Antibody variants against a RusA family endodeoxyribonuclease

A glutamate offers its negative charge from a loop just beyond a helix, at one edge of this site on a RusA family crossover junction endodeoxyribonuclease. The helix itself mixes charged side chains with a nonpolar patch of alanine and leucine.

Target sequence: MSVRRGKYVVANNADKLYSWRQDVAARALEHLPESWNKEAPVSLRCEFVFPRPKGHFSTAKGRTHETVPSAPIHHIVPPDNDKLVRAVGDALSVTRAVLRDDSLIVSIHSLKRYARHDEPVGTTITVTALDS

Starting antibody Fv: VH: EVQLVQSGAEVKKPGASVKVSCKASGYNVSIRHMHWVRQAPGQGLEWIGYILPHLGLITYRRKFQGRVTMTADTSTSTVYMELSSLRSEDTAVYYCARPKGGHSALGYWGQGTLVTVSS VL: DVQVTQSPSSLSASVGDRVTITCRSSQSLLNVLGKNLLSWYLHKPGKAPQLLIYEASNRASGVPDRFSGSGSGTDFTLTISSLQPEDFATYYCQQSFSLPWTFGQGTKVEIK

Co-folded model of the target and the binder:
């Protein structure tokens, strides 16, 4: 069984969701192995990395890279993780080459989180074909 | 096997247009990027752009914007590149190429089409 | 635009020689997945270019072991460990990190 990795795209506001879905699909096709079985059951792994709002950081001189005590550790605001995963599944299915249908996704591992210091924001998508 | 077979050599006058074809076999042409690259005599390789037919995505290098048109006919598995308002510096061998699966590097190439622009 | 520049522009070598060609990018080609989006091609007159190395260090299928790639970020090297008669050609590096894709100016490897 072969393992695949997709390119990530930055998720932003809703009026760019169509463009984001197109970017996910195009990146998936760019990285699609030569002999891929679109009928295989797959495991989907997603990691959505968001920018942390400036209000979460200290304004104290020399400490502006530190979060304040009231800032959440986790990304607990919209967009919802399950809706992001659905958008990924839809984008992969629209290719008609990566997935015949999103019902082939038999397991999902998804994390949405804030970027760490100097970490680029974006989405990493891994589609792993399972045995058949 | 993946094969890319291009149309034959062309001789054109300045101001004319040329349309080069690239017939793909051994895969579904609609789901892969097809790139075009040229080499003028004594010069290096120059990327022109790509088309991804299924998604309708097309990108041209800025210097060719307005003079180049890429299209695809999926029923004949053929991709086309048309270059208009030809100049003598457009004399080159034109290649179609596609990425080998799993990465972006161009692993499959057509045999090349010589386009000569002379008065 | 990202520029890639090769060195040298040409070189003369004998069969059996070790040859190195460098490629320098105007900006880092390392993506967030830890891959350097730099490829090497061999090109002979009258033939299509042939992919040798992708993602800086991976040999393409069917490429002999004497070809190796190395480097990361902005500085990359193609090495031919023992030059063979069929290796006299022009070599190009190419970045696929950002549009437009760009090639180096080429390095012509000639028989001494």
């Amino acid at each position: 069984m072969s393992v695949r990795r997709g390119k990530y795209v930055v998720a932003n506001n809703a009026d760019k969701l169509y463009s984001w879905r197109q970017d996910v699909a195009a990146r998936a096709l760019e990285h699609l192995p030569e002999s891929w079985n679109k009928e295989a059951p797959v495991s989907l792994r997603c990691e959505f990395v968001f920018p942390r709002p400036k209000g979460h950081f200290s304004t104290a001189k020399g400490r502006t890279h530190e979060t304040v005590p009231s800032a959440p550790i986790h990304h607990i605001v919209p967009p919802d993780n399950d809706k992001l995963v659905r958008a990924v599944g839809d984008a992969l299915s629209v290719t008609r080459a990566v997935l015949r249908d999103d019902s082939l996704i038999v397991s999902i591992h998804s994390l949405k989180r804030y970027a760490r210091h100097d970490e680029p924001v974006g989405t990493t998508i891994t589609v792993t074909a399972l045995d058949s | 096997e993946v094969q890319l077979v291009q149309s034959g050599a062309e001789v054109k006058k300045p101001g004319a247009s040329v349309k080069v074809s690239c017939k793909a076999s051994g895969y579904n042409v609609s789901i892969r990027h097809m790139h075009w690259v040229r080499q003028a005599p004594g010069q290096g390789l120059e990327w022109i752009g790509y088309i991804l037919p299924h998604l309708g995505l097309i990108t041209y290098r800025r210097k060719f914007q307005g003079r180049v048109t890429m299209t695809a006919d999926t029923s004949t598995s053929t991709v086309y590149m048309e270059l208009s308002s030809l100049r003598s510096e457009d004399t080159a061998v034109y290649y179609c190429a596609r990425p080998k699966g799993g990465h972006s590097a161009l692993g499959y190439w057509g045999q090349g089409t010589l386009v000569t622009v002379s008065s | 635009d990202v520029q890639v520049t090769q060195s040298p522009s040409s070189l003369s070598a004998s069969v059996g020689d070790r040859v190195t060609i460098t490629c320098r990018s105007s900006q880092s080609l390392l993506n967030v997945l830890g891959k350097n989006l730099l490829s090497w091609y061999l090109h002979k007159p009258g033939k299509a270019p042939q992919l040798l190395i992708y993602e800086a260090s991976n040999r393409a299928s069917g490429v002999p072991d004497r070809f190796s790639g190395s480097g990361s970020g902005t500085d990359f090297t193609l090495t031919i460990s023992s030059l063979q008669p069929e290796d006299f050609a022009t070599y190009y590096c190419q970045q696929s990190f950002s549009l437009p894709w760009t090639f180096g100016q080429g390095t012509k490897v000639e028989i001494k």

HC and LC mark the antibody's heavy and light chains, and numbering is sequential along each chain. All structures and binding effects here are predicted by a model, and none is an experimental measurement.

That glutamate, target Glu34, starts out in salt bridges with HC Arg32 in CDR-H1 and HC Arg98 in CDR-H3. CDR-H2 covers target Ala25, Ala26 and Leu29, while CDR-L1 touches target Pro120 and Thr124.

What does the double swap HC Ile31Pro/Tyr108Phe do?

Result: Predicted binding is much weaker than for the starting design. Originally HC Ile31 rests against target Ala97, and HC Tyr108 grazes target Glu34. The mutant cannot be placed reliably on the target. Proline may distort CDR-H1, but the effects of the two swaps cannot be separated.

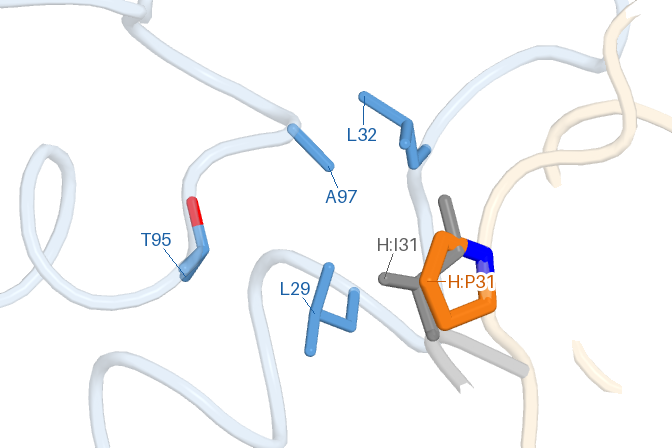
HC Ile31Pro is laid onto the earlier pose near target Leu29, Leu32, Thr95 and Ala97, with the old side chain gray, the new one orange and target residues blue. Each close-up shows one of several predicted models, with close polar atoms joined by dashes; the text follows the consensus of the predictions, so the two can differ.

How does HC His33Tyr compare with the starting design?

Result: Predicted affinity is about the same, and the swap is not kept. Either ring at this CDR-H1 position lies against target Glu30, which suggests they do similar jobs. Elsewhere, LC Val32 gains contact with target Arg4, while HC Ser104 loses contact with target Glu30.

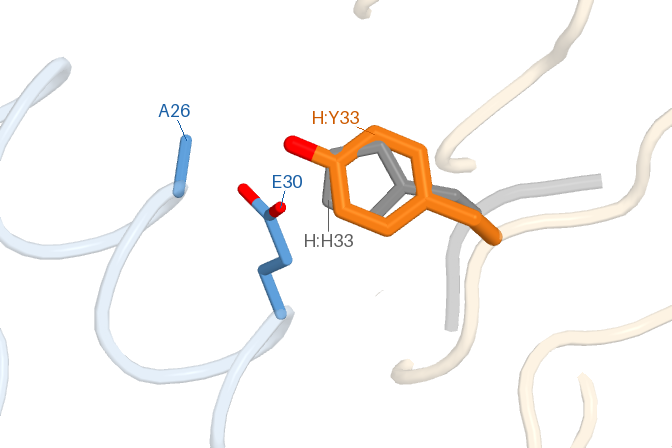
HC His33Tyr is shown with target Ala26 and Glu30.

What happens with LC Asn31Arg in CDR-L1?

Result: The modelled interaction is essentially unchanged, so the starting design stays. The asparagine has no consistent target contact. Arginine reaches target Arg4 but also lies near target Arg27, so repulsion between positive charges may cancel the added packing.

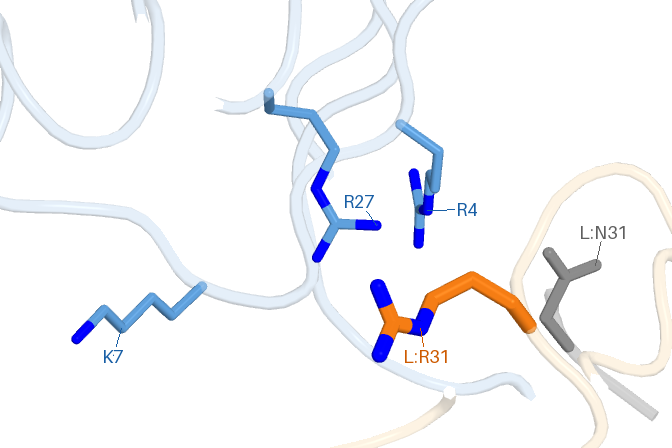
LC Asn31Arg is shown with target Arg4, Lys7 and Arg27.

What is the effect of HC Leu55Glu/LC Leu37Asp?

Result: The pair is predicted to weaken binding greatly. HC Leu55 in CDR-H2 covers target Ala25, Ala26 and Leu29, whereas LC Leu37 has no lasting target contact. No dependable pose emerges for the mutant. Burying a carboxylate on that nonpolar patch is probably costly, although the LC swap could also disturb the antibody itself.

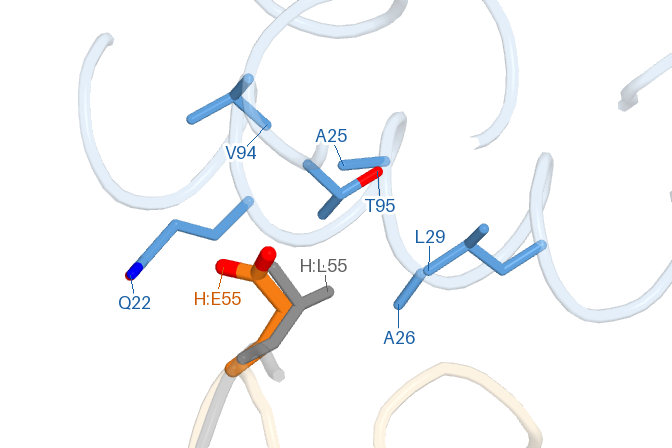
HC Leu55Glu is shown with target Ala25, Ala26, Leu29 and nearby residues.

How does HC Arg98Lys fare?

Result: This mutant is predicted to bind far more weakly than the starting design. The arginine pairs with target Glu34, and with lysine the complex has no trustworthy pose. Lysine keeps the charge, so arginine's longer reach and forked hydrogen-bonding tip probably matter.

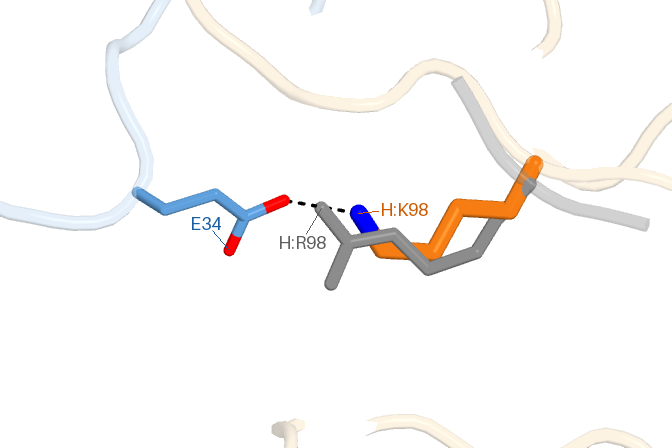
HC Arg98Lys is shown with target Glu34.

What does HC His54Ile do in CDR-H2?

Result: Predicted affinity is much higher, making this the best design so far. Histidine hydrogen bonds to the backbone of target Val94 and touches target Thr95. Isoleucine gives up the bond but keeps the packing, while HC Leu55 gains contact with target Thr95 and LC Val32 with target Arg4. A branched nonpolar side chain seems to fit here well enough to outweigh the lost bond. HC Ile54 is carried forward.

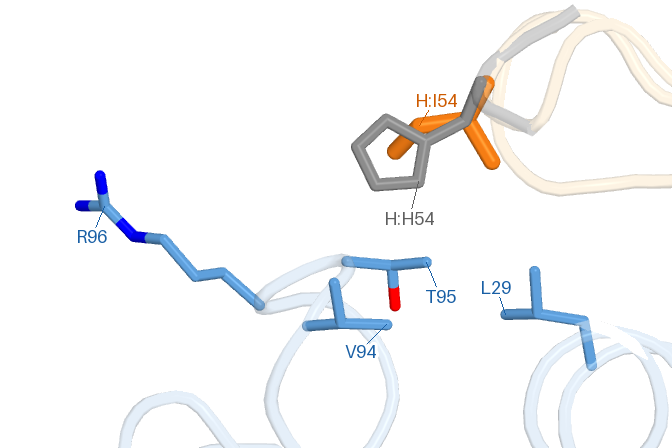
HC His54Ile is shown with target Leu29, Val94, Thr95 and Arg96.

What happens when HC Arg32Phe is added?

Result: The modelled interaction gets much weaker. Besides pairing with target Glu34, the arginine lies against target Leu32 and hydrogen bonds to the backbone of target Leu32 and Pro33. Phenylalanine, with no charge or side-chain donors, only brushes target Leu32. The backbone of HC Gly101 also loses its hydrogen bond to target Glu34, though HC Ser104 gains one to target Glu30.

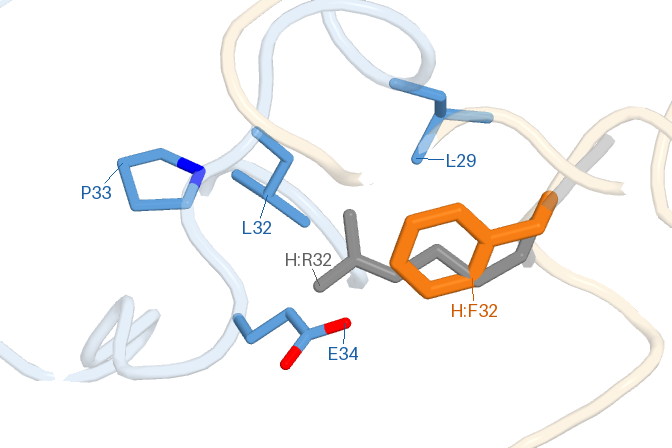
HC Arg32Phe is shown with target Leu29, Leu32, Pro33 and Glu34.

How does HC Arg32Ile/Arg98His compare with the best design so far?

Result: Predicted affinity is far lower. Both arginines that pair with target Glu34 are replaced, and the mutant's position on the target is uncertain. Two shorter, largely uncharged side chains probably cannot hold the acidic loop, though each swap's share is unknown.

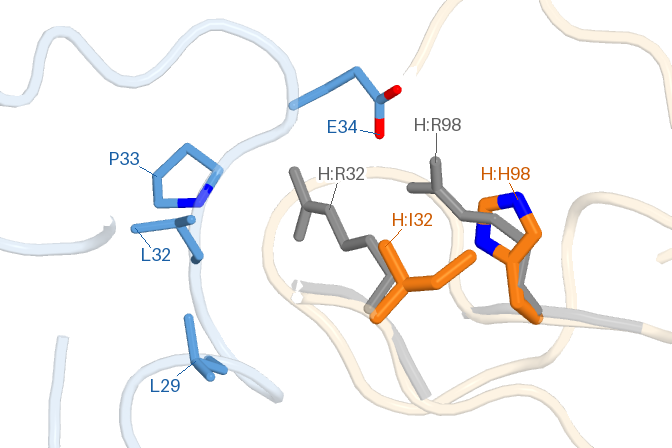
HC Arg32Ile/Arg98His is laid onto the earlier pose beside target Leu29, Leu32, Pro33 and Glu34.

What is the effect of HC Arg32Tyr?

Result: The swap is predicted to weaken binding. Tyrosine keeps none of arginine's contacts with the target loop, and the bond from HC Gly101 to target Glu34 disappears again. The penalty is smaller than with phenylalanine, a difference the contacts do not explain.

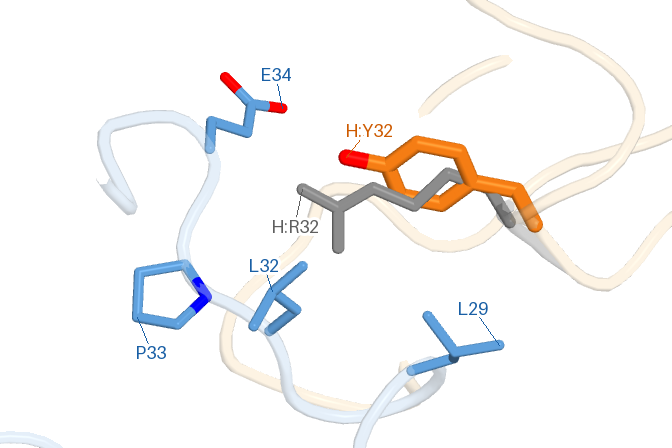
HC Arg32Tyr is shown with target Leu29, Leu32, Pro33 and Glu34.

What does HC Arg98Lys do with HC Ile54 in place?

Result: Predicted binding is weaker than for the best design so far. The salt bridge to target Glu34 dwindles to a glancing contact, while HC Arg32 gains a hydrogen bond to the backbone of target Leu29. In both backgrounds, positive charge alone appears insufficient.

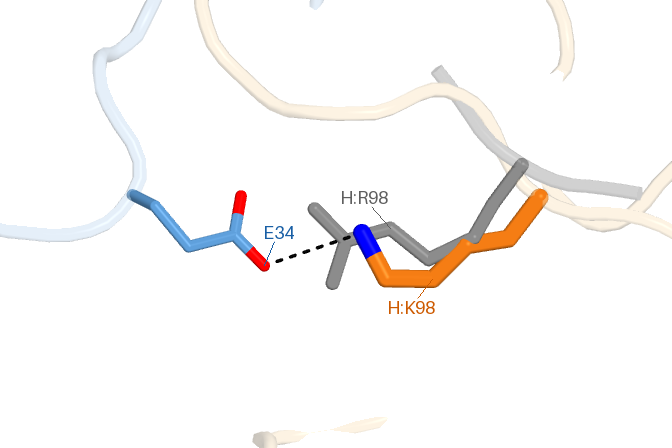
HC Arg98Lys is shown beside target Glu34.

How does HC Leu57Arg in CDR-H2 fare?

Result: This mutant is predicted to bind more tightly and becomes the best design so far. Leucine touches only target Gln22. Arginine lies along target Tyr18, Gln22 and Ala26, hydrogen bonds to that glutamine and forms a salt bridge with target Asp23. Its long stem and charged tip seem to suit this partly polar stretch of helix, although LC Val32 loses contact with target Arg4. HC Arg57 is carried forward with HC Ile54.

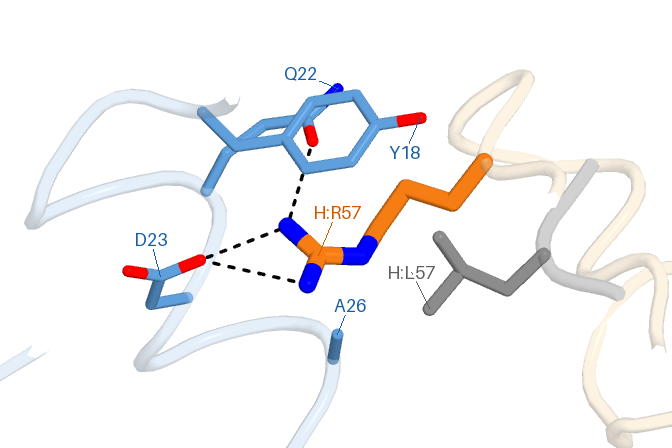
HC Leu57Arg is shown with target Tyr18, Gln22, Asp23 and Ala26.

What happens with HC Gly102Met in CDR-H3?

Result: Predicted affinity is lower. Glycine makes a backbone-to-backbone hydrogen bond with target Leu32, whereas methionine rests on target Pro33 instead. In this mutant HC Arg32 regains its salt bridge to target Glu34, and LC Leu33 its contact with target Thr124. These gains apparently do not repay the loss of close backbone pairing.

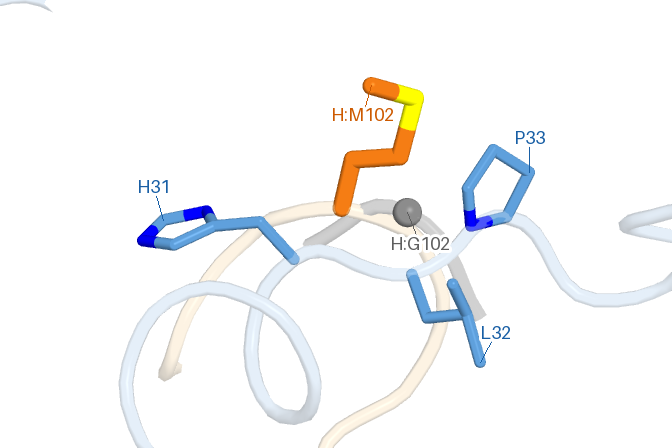
HC Gly102Met is shown with target His31, Leu32 and Pro33.

What does HC Pro99Leu/Ser104Leu do in the same loop?

Result: The pair is predicted to strengthen binding, and both swaps join the best design so far. HC Pro99 has no regular target contact, and its replacement just grazes target Glu30. HC Leu104 keeps serine's contact with target Glu30 and extends to target His31, while HC Tyr108 gains a hydrogen bond to target Glu34. Broader packing or a loop freed from proline could be responsible, but neither swap is tested alone.

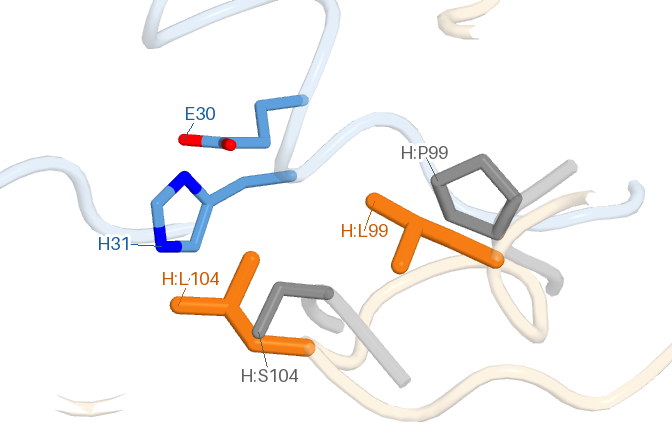
HC Pro99Leu/Ser104Leu is shown with target Glu30 and His31.

What is the effect of adding HC Gly101Phe?

Result: Predicted binding is much weaker. Glycine's backbone hydrogen bond to target Glu34 gives way to simple packing. HC Gly102 also loses its bond to target Leu32, and HC Tyr108 loses both its bond and its packing with target Glu34. The ring probably crowds CDR-H3 away from the target loop.

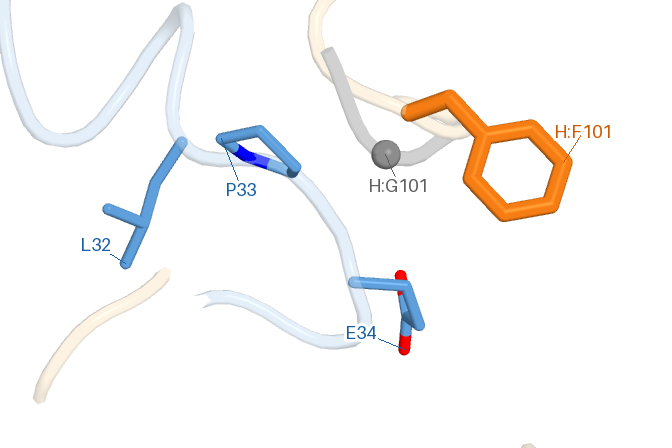
HC Gly101Phe is shown with target Leu32, Pro33 and Glu34.

How does HC Gly101Ile compare with the best design so far?

Result: The modelled interaction gets far weaker. Isoleucine presses on target Pro33 and Glu34 without glycine's backbone bond, and the antibody shifts. HC Ile31 leaves target Ala97, and HC Arg32 trades its packing on target Leu32 and bond to Pro33 for links to target Leu29 and Glu34. The HC Leu55 backbone gains a bond to target Gln22. As with phenylalanine, there seems to be too little room for a bulky side chain.

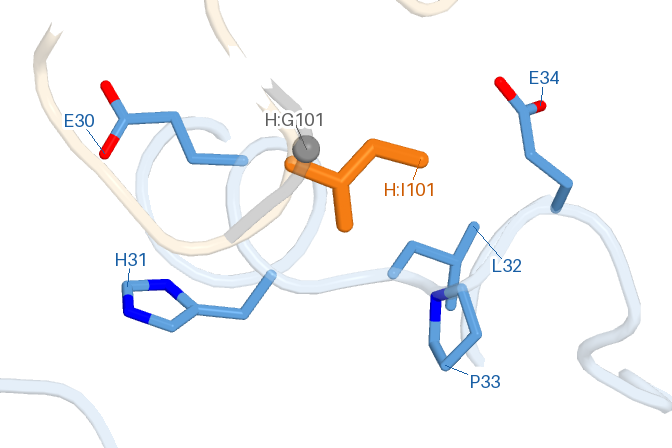
HC Gly101Ile is shown with the old binder laid onto the new pose, beside target Glu30 through Glu34.

The best design overall carries HC His54Ile/Leu57Arg/Pro99Leu/Ser104Leu. It is predicted to bind much more tightly than the starting design, and its interface is modelled with confidence.

Final sequence: VH: EVQLVQSGAEVKKPGASVKVSCKASGYNVSIRHMHWVRQAPGQGLEWIGYILPILGRITYRRKFQGRVTMTADTSTSTVYMELSSLRSEDTAVYYCARLKGGHLALGYWGQGTLVTVSS VL: DVQVTQSPSSLSASVGDRVTITCRSSQSLLNVLGKNLLSWYLHKPGKAPQLLIYEASNRASGVPDRFSGSGSGTDFTLTISSLQPEDFATYYCQQSFSLPWTFGQGTKVEIK

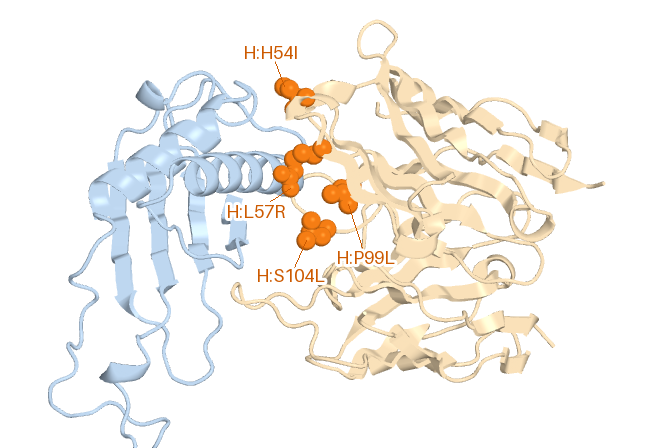
The whole final complex shows the target in pale blue and the binder in pale orange, with side chains that differ from the start as orange spheres.

At the target loop from Leu32 to Glu34, the predictions favor precise polar contacts: HC Arg32 on the target backbone, HC Arg98 paired with the glutamate, and HC Gly101 and Gly102 bonding through their own backbones. HC Tyr108 adds a hydrogen bond to the same glutamate.

Over target Ala25, Ala26, Leu29 and Thr95, they favor aliphatic side chains, supplied by HC Leu52, Ile54 and Leu55, with HC Arg57 reaching target Asp23 alongside. Near target Glu30 and His31, they favor HC Leu99 and Leu104 as a pair and accept histidine or tyrosine at HC position 33. The light chain makes only peripheral contacts.

The predictions argue against aromatic rings at HC position 32, lysine at HC position 98 and bulk at HC positions 101 and 102. Proline at HC position 31 and acids at HC position 55 or LC position 37 are also suspect, though that evidence comes only from double mutants.